Researcher: This site on the bacterial ferric uptake regulation protein sets lysines and arginines beside exposed tyrosines, so a binder has to meet both positive charge and aromatic surface. Our starting point is a 63-residue minibinder.

The target is: MKLADKKELLQKYLHEKGLKSTVQRDDIIDTFFKANTHISLEELLKKVRRKNSKIGYATVYRTMKLLTECGIALERQFGDGQTRYEHIPDDSHHDHCICVKCGKIIEFENQKIEHLQKEIADKLNFTVNNHKLELYGLCSKCAD

The starting binder is: GSFSSSSSFSSSERRELAREVRRRFRRELRREARREGGEVTEEEVRLLYNPDFIRMLINLFFQ

Predicted complex (target, then binder):
């Protein structure tokens, strides 16, 4: 899903909820999509304040909840105990292996898995808007 | 890992700081809701009673 498609999805969601656009939200969204994956609210707040120093933590929190609700951001809790947010990569082809001990995230992509998912959806006459695949276990360092 | 000591607060200081950050966060939530034409959600109110979230806010605002 490209950035323009994500913004269109968000605008539709905001309209359905009766919410107005705000400059503060737009600044946060732009900062979020430029950031590395797996950013915390604290990290995002620091980055966005470089552009707009008056943005508060609640504004960042509410924005990320909206993005999570409409499916453009994923909320995760990793091994450090902090909630982090990731945006879905373009073309939606990064799945995750997650180490339950240290929180290391190994991204992967497999076209056979993507094909099987499509095959199942077609058989069920189901339109897939999004998916996530997470494998939980131990990374090589933690498996010793 | 941490290379420097974080500030530590007494139990009395933590209770006072918790009340202050709770008040500030609630005020910000209301302000943002007004900008959007929405309301503060029940989930957001519940965060004000989550000890880990309040502890994080204390560190953010007063660290």
């Amino acid at each position: 899903m490209k950035l323009a498609d994500k913004k269109e999805l968000l605008q539709k969601y905001l309209h359905e909820k009766g919410l107005k656009s705000t400059v503060q939200r737009d600044d946060i969204i732009d900062t979020f999509f430029k950031a590395n994956t797996h950013i915390s609210l604290e990290e995002l707040l620091k980055k966005v304040r470089r552009k707009n120093s008056k943005i508060g933590y609640a504004t960042v929190y509410r924005t990320m909840k909206l993005l999570t609700e409409c499916g453009i951001a994923l909320e995760r809790q990793f091994g450090d105990g902090q909630t982090r947010y990731e945006h879905i990569p373009d073309d939606s082809h990064h799945d995750h292996c997650i180490c339950v001990k240290c929180g290391k995230i190994i991204e992967f992509e497999n076209q056979k898995i993507e094909h099987l998912q499509k095959e199942i959806a077609d058989k069920l006459n189901f339109t897939v808007n999004n998916h996530k695949l997470e494998l939980y276990g131990l990374c090589s360092k933690c498996a010793d | 890992g941490s290379f420097s000591s974080s500030s530590s607060f007494s139990s009395s200081e933590r209770r006072e700081l918790a009340r202050e950050v709770r008040r500030r966060f609630r005020r910000e939530l209301r302000r943002e809701a007004r900008r959007e034409g929405g309301e503060v959600t029940e989930e957001e109110v519940r965060l004000l009673y989550n000890p880990d979230f309040i502890r994080m806010l204390i560190n953010l605002f007063f660290q």

How do they fit together?

Modeller: The structures and effects on binding here are all computed predictions, plausible guesses rather than measurements. Binder E32, E36 and E44 face the region around target R25, T59 and R62. Binder F25, L47 and several hydrophobic residues of the third helix gather around target Y57 and Y61.

Researcher: Is this binder improved by E36M+E44Q+L57E?

Modeller: It appears not; predicted binding worsens greatly. The variant has no reliable pose. It removes the acids that pair with target R25 and R62 and puts a charge where leucine meets target Y57, and any of these could be responsible.

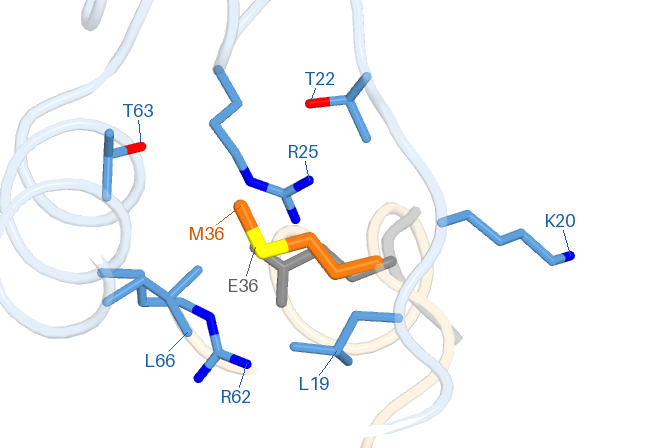
E36M overlaid on the earlier pose near target K20, R25 and R62, with the old side chain gray, the new one orange and target residues blue. Here and below, any dashes link polar atoms that lie close in one sampled model; only those that persist from model to model count as bonds in the text.

Researcher: Would one anticipate the L60I variant to bind less well than the running best?

Modeller: No, comparable binding is anticipated. In the third helix, isoleucine keeps leucine's contact with target Y57 and also reaches target E42, without evident benefit. The starting design stays.

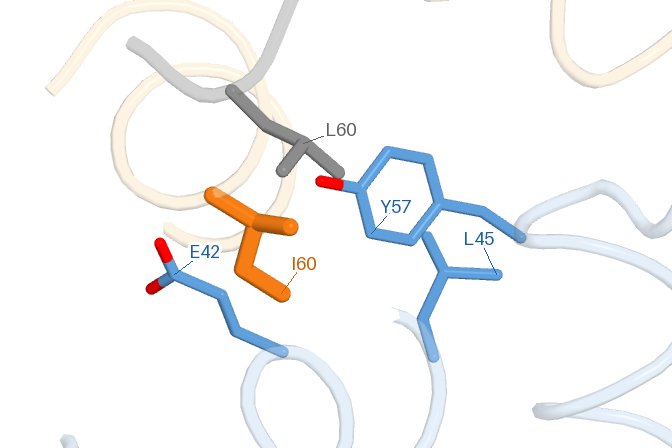
L60I beside target E42, L45 and Y57.

Researcher: What would you expect L47V to do to binding, if anything?

Modeller: Probably strengthen it, and it enters the running best. The second-helix leucine rests against target Y61, whereas valine only grazes it, and binder F53 now meets that ring. The smaller side chain may make room for the phenylalanine.

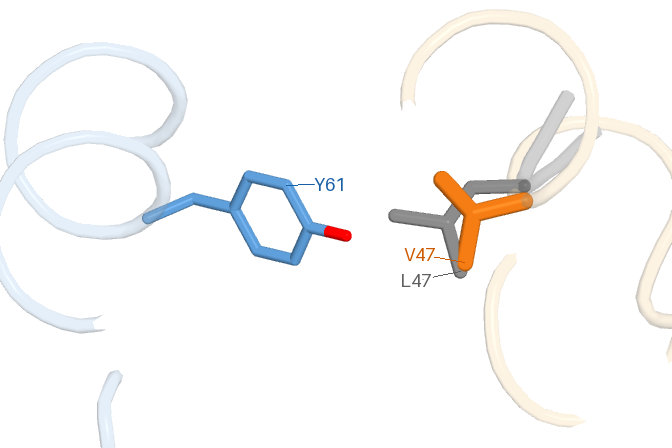
L47V beside target Y61.

Researcher: Is the binder improved by E16R+V21A+E36D?

Modeller: It appears so in the prediction, and all three first-helix mutations carry forward. Aspartate keeps the salt bridges to target R25 and R62 and the backbone hydrogen bond with target K20, while packing less. Positions 16 and 21 make no lasting target contact, so the contacts don't reveal which mutation helps.

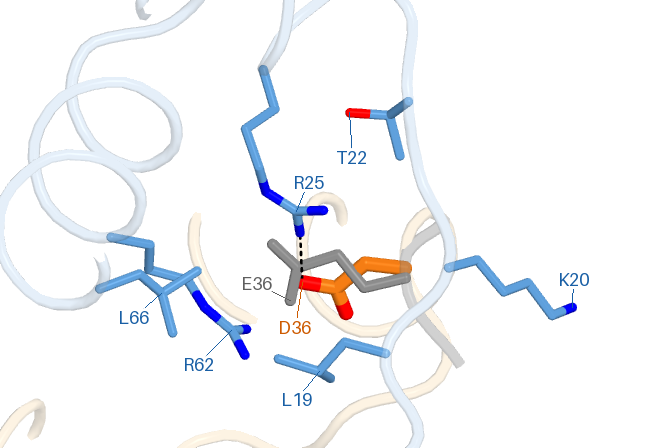
E36D among target L19, K20, R25 and R62.

Researcher: Would one anticipate weaker binding from E28R+D36T+E44L?

Modeller: Yes, much weaker binding is anticipated, with no dependable pose. Binder E28 accepts hydrogen bonds from the backbone of target Y57 and A58, a role arginine is ill suited to. The other mutations remove salt bridges to the target's arginines, so the causes can't be separated.

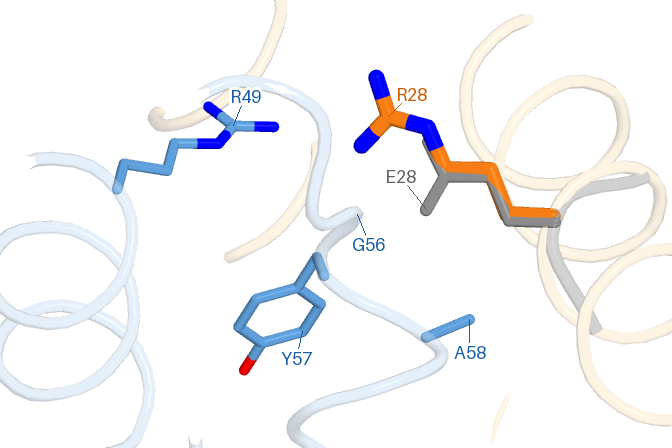
E28R overlaid on the earlier pose near target R49, G56, Y57 and A58.

Researcher: What would you expect from R35A+D36Q+F61W?

Modeller: Probably far weaker binding. Alanine gives up arginine's contact with target Q24. Glutamine hydrogen-bonds to target R25 but loses both of aspartate's salt bridges. Tryptophan, replacing a phenylalanine with no stable contact, merely brushes target Y57. The lost charge is a plausible contributor.

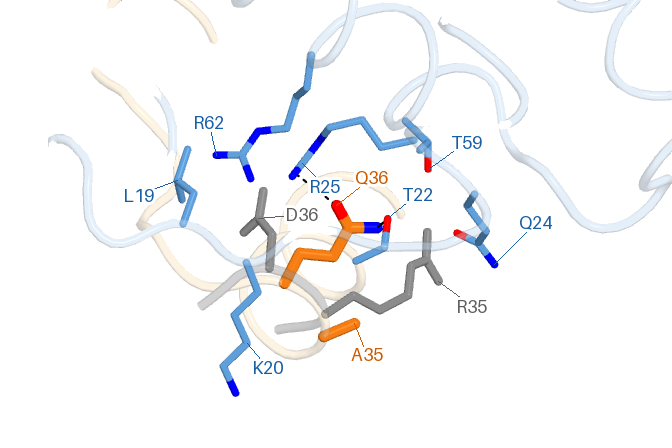
D36Q and R35A near target K20, Q24, R25 and R62.

Researcher: Does F25E+L57M+L60G improve the binder?

Modeller: It appears not; modelled binding falls sharply. All three original side chains lie against target Y57, and that packing disappears. The new glutamate takes over binder E28's hydrogen bonds to the backbone of target Y57 and A58, which presumably does nothing to replace the hydrophobic cover.

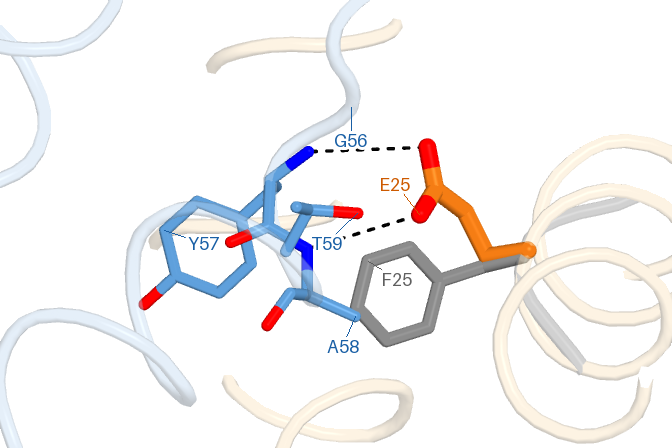
F25E near target G56, Y57 and A58, with the old binder overlaid on the new pose.

Researcher: Should the M56D variant bind less well than the running best?

Modeller: No, similar binding is expected, and the mutation isn't kept. Methionine in the third helix touches target Y57 and aspartate doesn't, while binder L60 gains contact with target E42. This part of the tyrosine's cover seems dispensable.

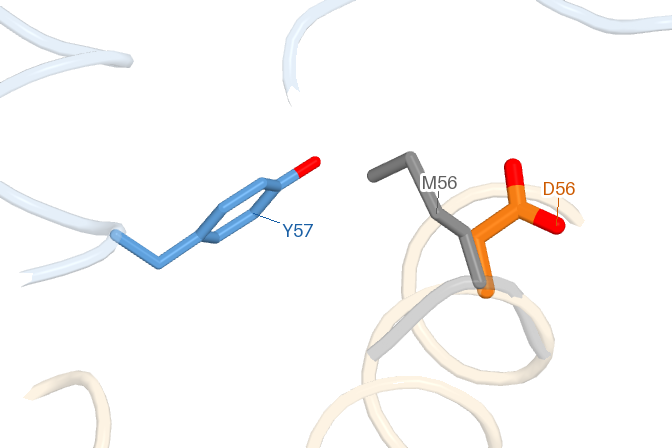
M56D beside target Y57.

Researcher: Tell me what you would expect V45L+M56D+L60I to do to binding.

Modeller: Probably strengthen it, making this the running best. Binder position 45 stays off the interface, position 56 lets go of target Y57, and position 60 keeps that tyrosine while trading target L45 for E42. M56D and L60I each look neutral alone, the latter in the starting design, so V45L or the combination may be responsible.

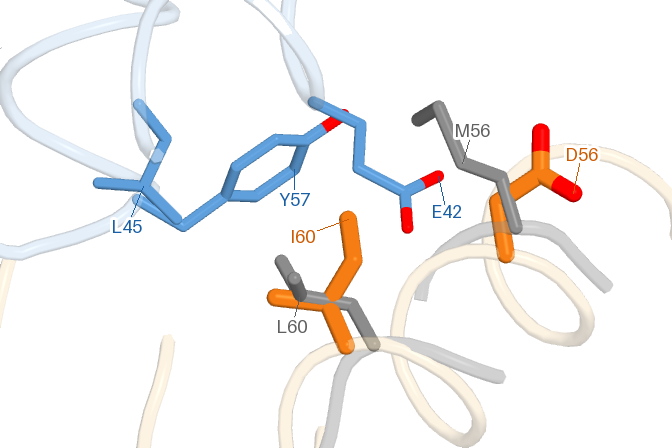
L60I and M56D near target E42, L45 and Y57.

Researcher: Is the binder improved by E39A?

Modeller: It appears not; predicted binding hardly changes, and glutamate stays. This loop residue hydrogen-bonds to target R62 through its backbone, as alanine does too, which probably explains the tolerance.

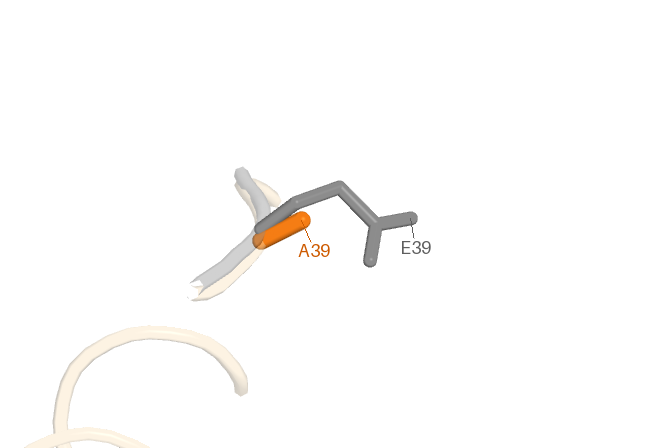
E39A, with no target residue near enough to draw.

Researcher: Would one anticipate R31E+A33V to weaken binding?

Modeller: No; one would anticipate better binding, and both are kept. In the first helix, position 31 remains out of contact and position 33 still just grazes target R62. Elsewhere, binder R35 gains a hydrogen bond to target T59, and binder F61 settles against target Y57. The benefit may be indirect, and neither mutation can be credited alone.

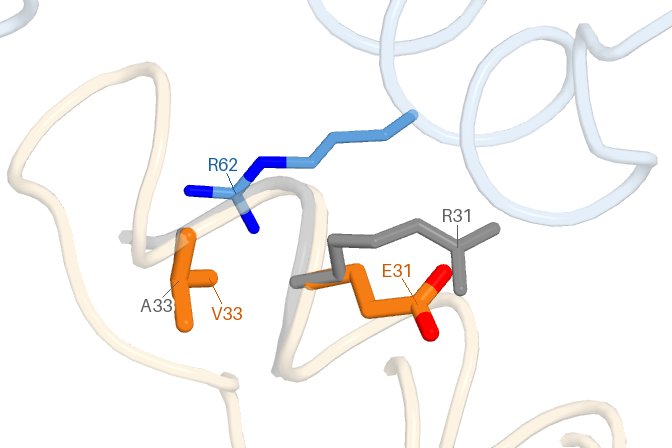
A33V and R31E with target R62.

Researcher: What do you expect V33A+D56M+I60L to do to binding?

Modeller: Probably weaken it. These reversions restore methionine's contact with target Y57 but lose isoleucine's with target E42, while position 33 skims target R62 either way. Touching the tyrosine with another side chain evidently doesn't guarantee a gain.

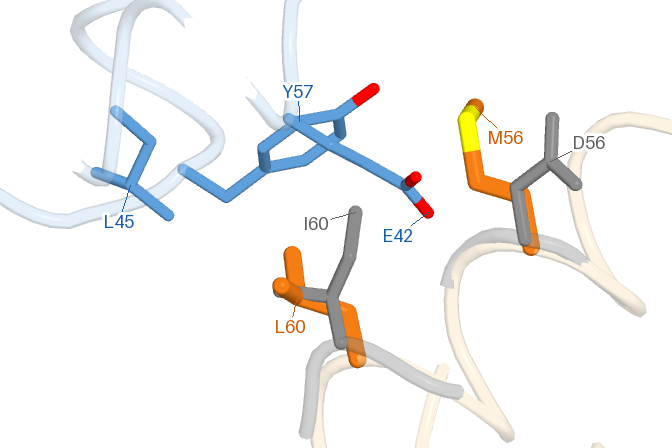
I60L and D56M near target E42, L45 and Y57.

Researcher: Is E28F+D36Q+E39N an improvement?

Modeller: It appears not; computed binding is far worse, and the pose is uncertain. Phenylalanine can't make glutamate's hydrogen bonds to the backbone of target Y57 and A58, and glutamine has no charge for target R25 and R62. Those losses seem likelier causes than binder position 39, which binds through its backbone and tolerates alanine.

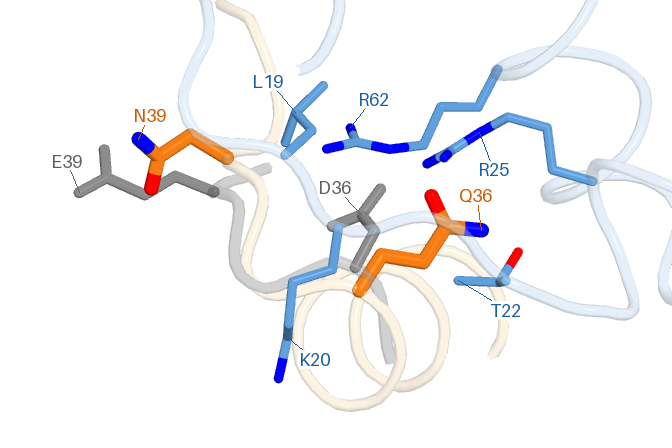
D36Q and E39N overlaid on the earlier pose near target K20, R25 and R62.

Researcher: Would one anticipate the F61R variant to bind less well?

Modeller: Yes, far weaker binding is anticipated. The third-helix phenylalanine now lies against target Y57, and arginine finds no lasting contact. A new hydrogen bond from binder Q63 to target E42 apparently can't make up for the aromatic packing.

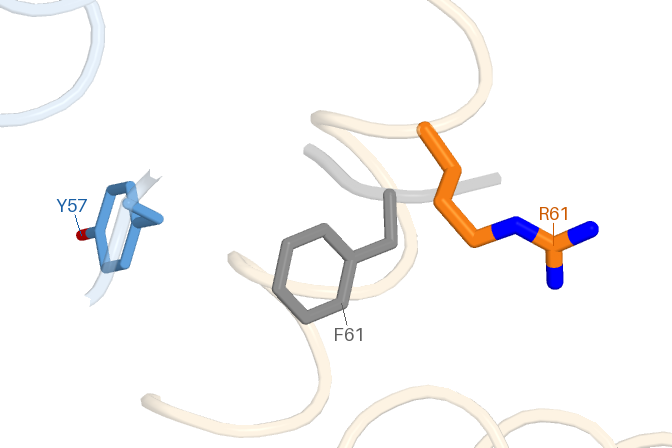
F61R beside target Y57.

Researcher: How would you expect E32K+L57S to affect binding?

Modeller: Probably weaken it severely; no trustworthy pose emerges. Binder E32 forms a salt bridge with target R25 and a hydrogen bond with target T59, so lysine would bring positive charge among arginines. Serine also removes leucine's hydrophobic surface from target Y57. Either could be costly.

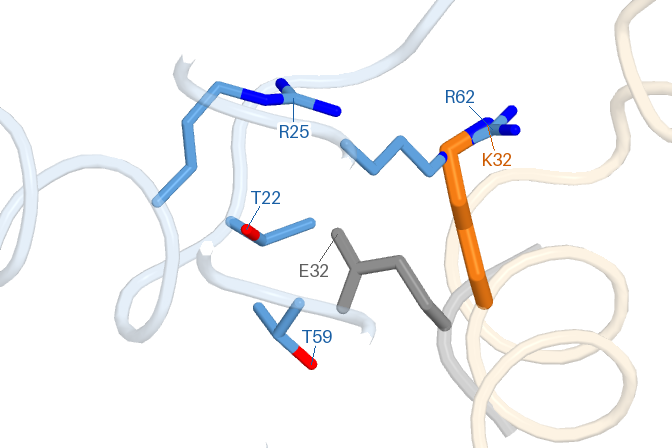
E32K overlaid on the earlier pose near target R25, T59 and R62.

Researcher: Is the binder improved by G37N+G38P?

Modeller: It appears not; predicted binding is much worse, and the binder sits differently. Light contacts with target G18, L19, K20 and R62 give way to light contacts with target T22, Q24, R25 and T59. Glycine allows unusual backbone angles, which the loop after the first helix may need.

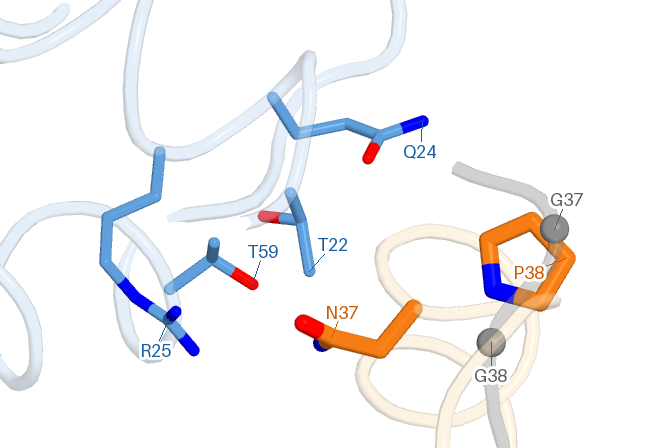
G37N and G38P near target T22, Q24, R25 and T59, with the old binder overlaid on the new pose.

Researcher: Would one anticipate a loss of binding with F3V?

Modeller: No, comparable binding is anticipated, and phenylalanine stays. This position lies in the binder's N-terminal loop, where neither side chain holds on to the target.

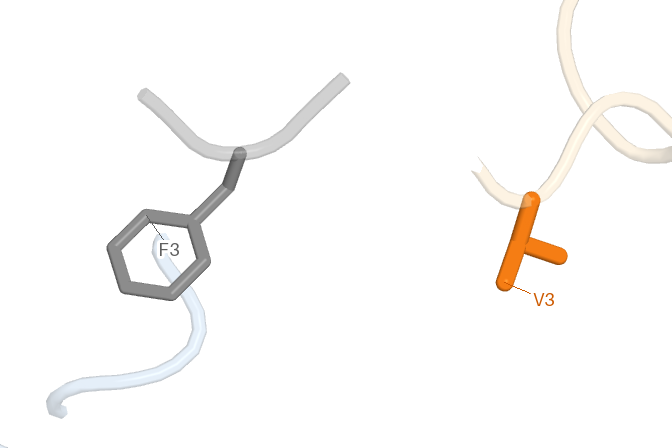
F3V, with the old binder overlaid on the new pose and no target residue near enough to draw.

Researcher: What would you expect D36Q alone to do to binding?

Modeller: Probably weaken it. The backbone bond to target K20 survives, but the salt bridges to target R25 and R62 give way to a hydrogen bond and packing with R25 alone. Binder R35 also leaves target Q24. Charge seems to matter here, though the larger losses in the combinations containing D36Q suggest that their other mutations contribute.

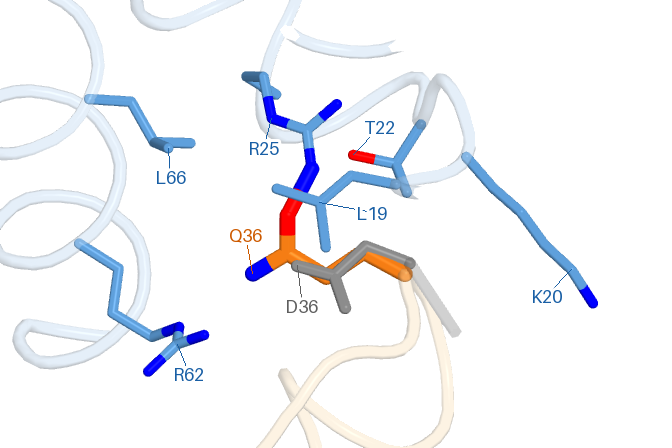
D36Q among target K20, R25 and R62.

Researcher: Does V33E+D36Y+E43V improve the binder?

Modeller: It appears not; modelled binding drops steeply. Tyrosine lies against target T22, giving up both salt bridges and the backbone bond to target K20. Position 33 still grazes target R62, and position 43 loses faint contacts with target Y61 and K65. D36Y is the likeliest cause, though it isn't isolated.

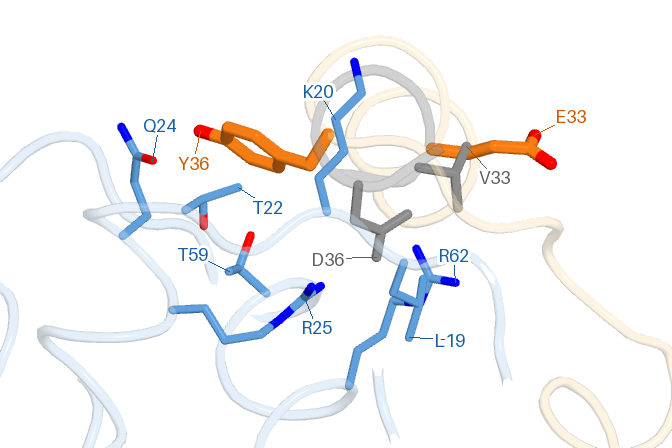
D36Y and V33E near target K20, T22, R25 and R62.

Researcher: Which design comes out best overall?

Modeller: The one carrying E16R+V21A+R31E+A33V+E36D+V45L+L47V+M56D+L60I. It is predicted to bind far better than the start, with a confidently modelled interface.

Its sequence is: GSFSSSSSFSSSERRRLAREARRRFRRELREEVRRDGGEVTEEELRVLYNPDFIRDLINIFFQ

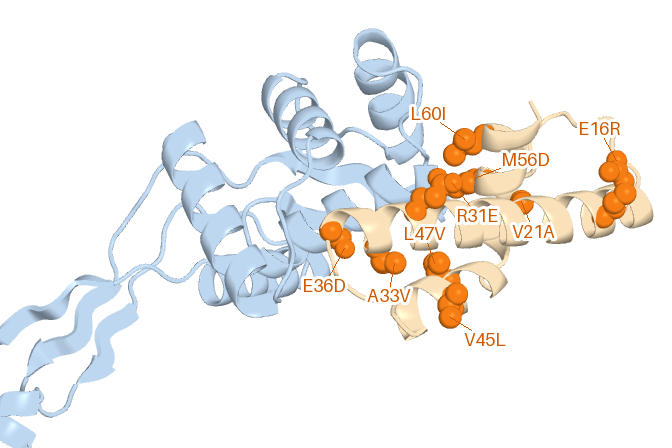
The whole final complex, with the target pale blue, the binder pale orange and side chains that differ from the start as orange spheres.

Researcher: What does this target want from a binder?

Modeller: The predictions favor acids facing the target's arginines: binder E32 pairs with target R25, binder E44 with target R62, and binder D36 with both. Binder E28 adds hydrogen bonds to the target backbone, and binder R35 meets target Q24 and T59. Among these, only position 36 has a single mutation supporting its role.

They also favor hydrophobic cover for target Y57, from binder F25, L57, I60 and F61. At target Y61, which binder F25 and F53 touch, valine is preferred to leucine at binder position 47. Binder positions 3, 39 and 56 tolerate the substitutions tried.

The changes to avoid, by these predictions, are neutralizing or reversing the interface acids, putting charged or very small residues in that hydrophobic cover, and replacing the binder's glycine pair at 37 and 38 with more restrictive residues.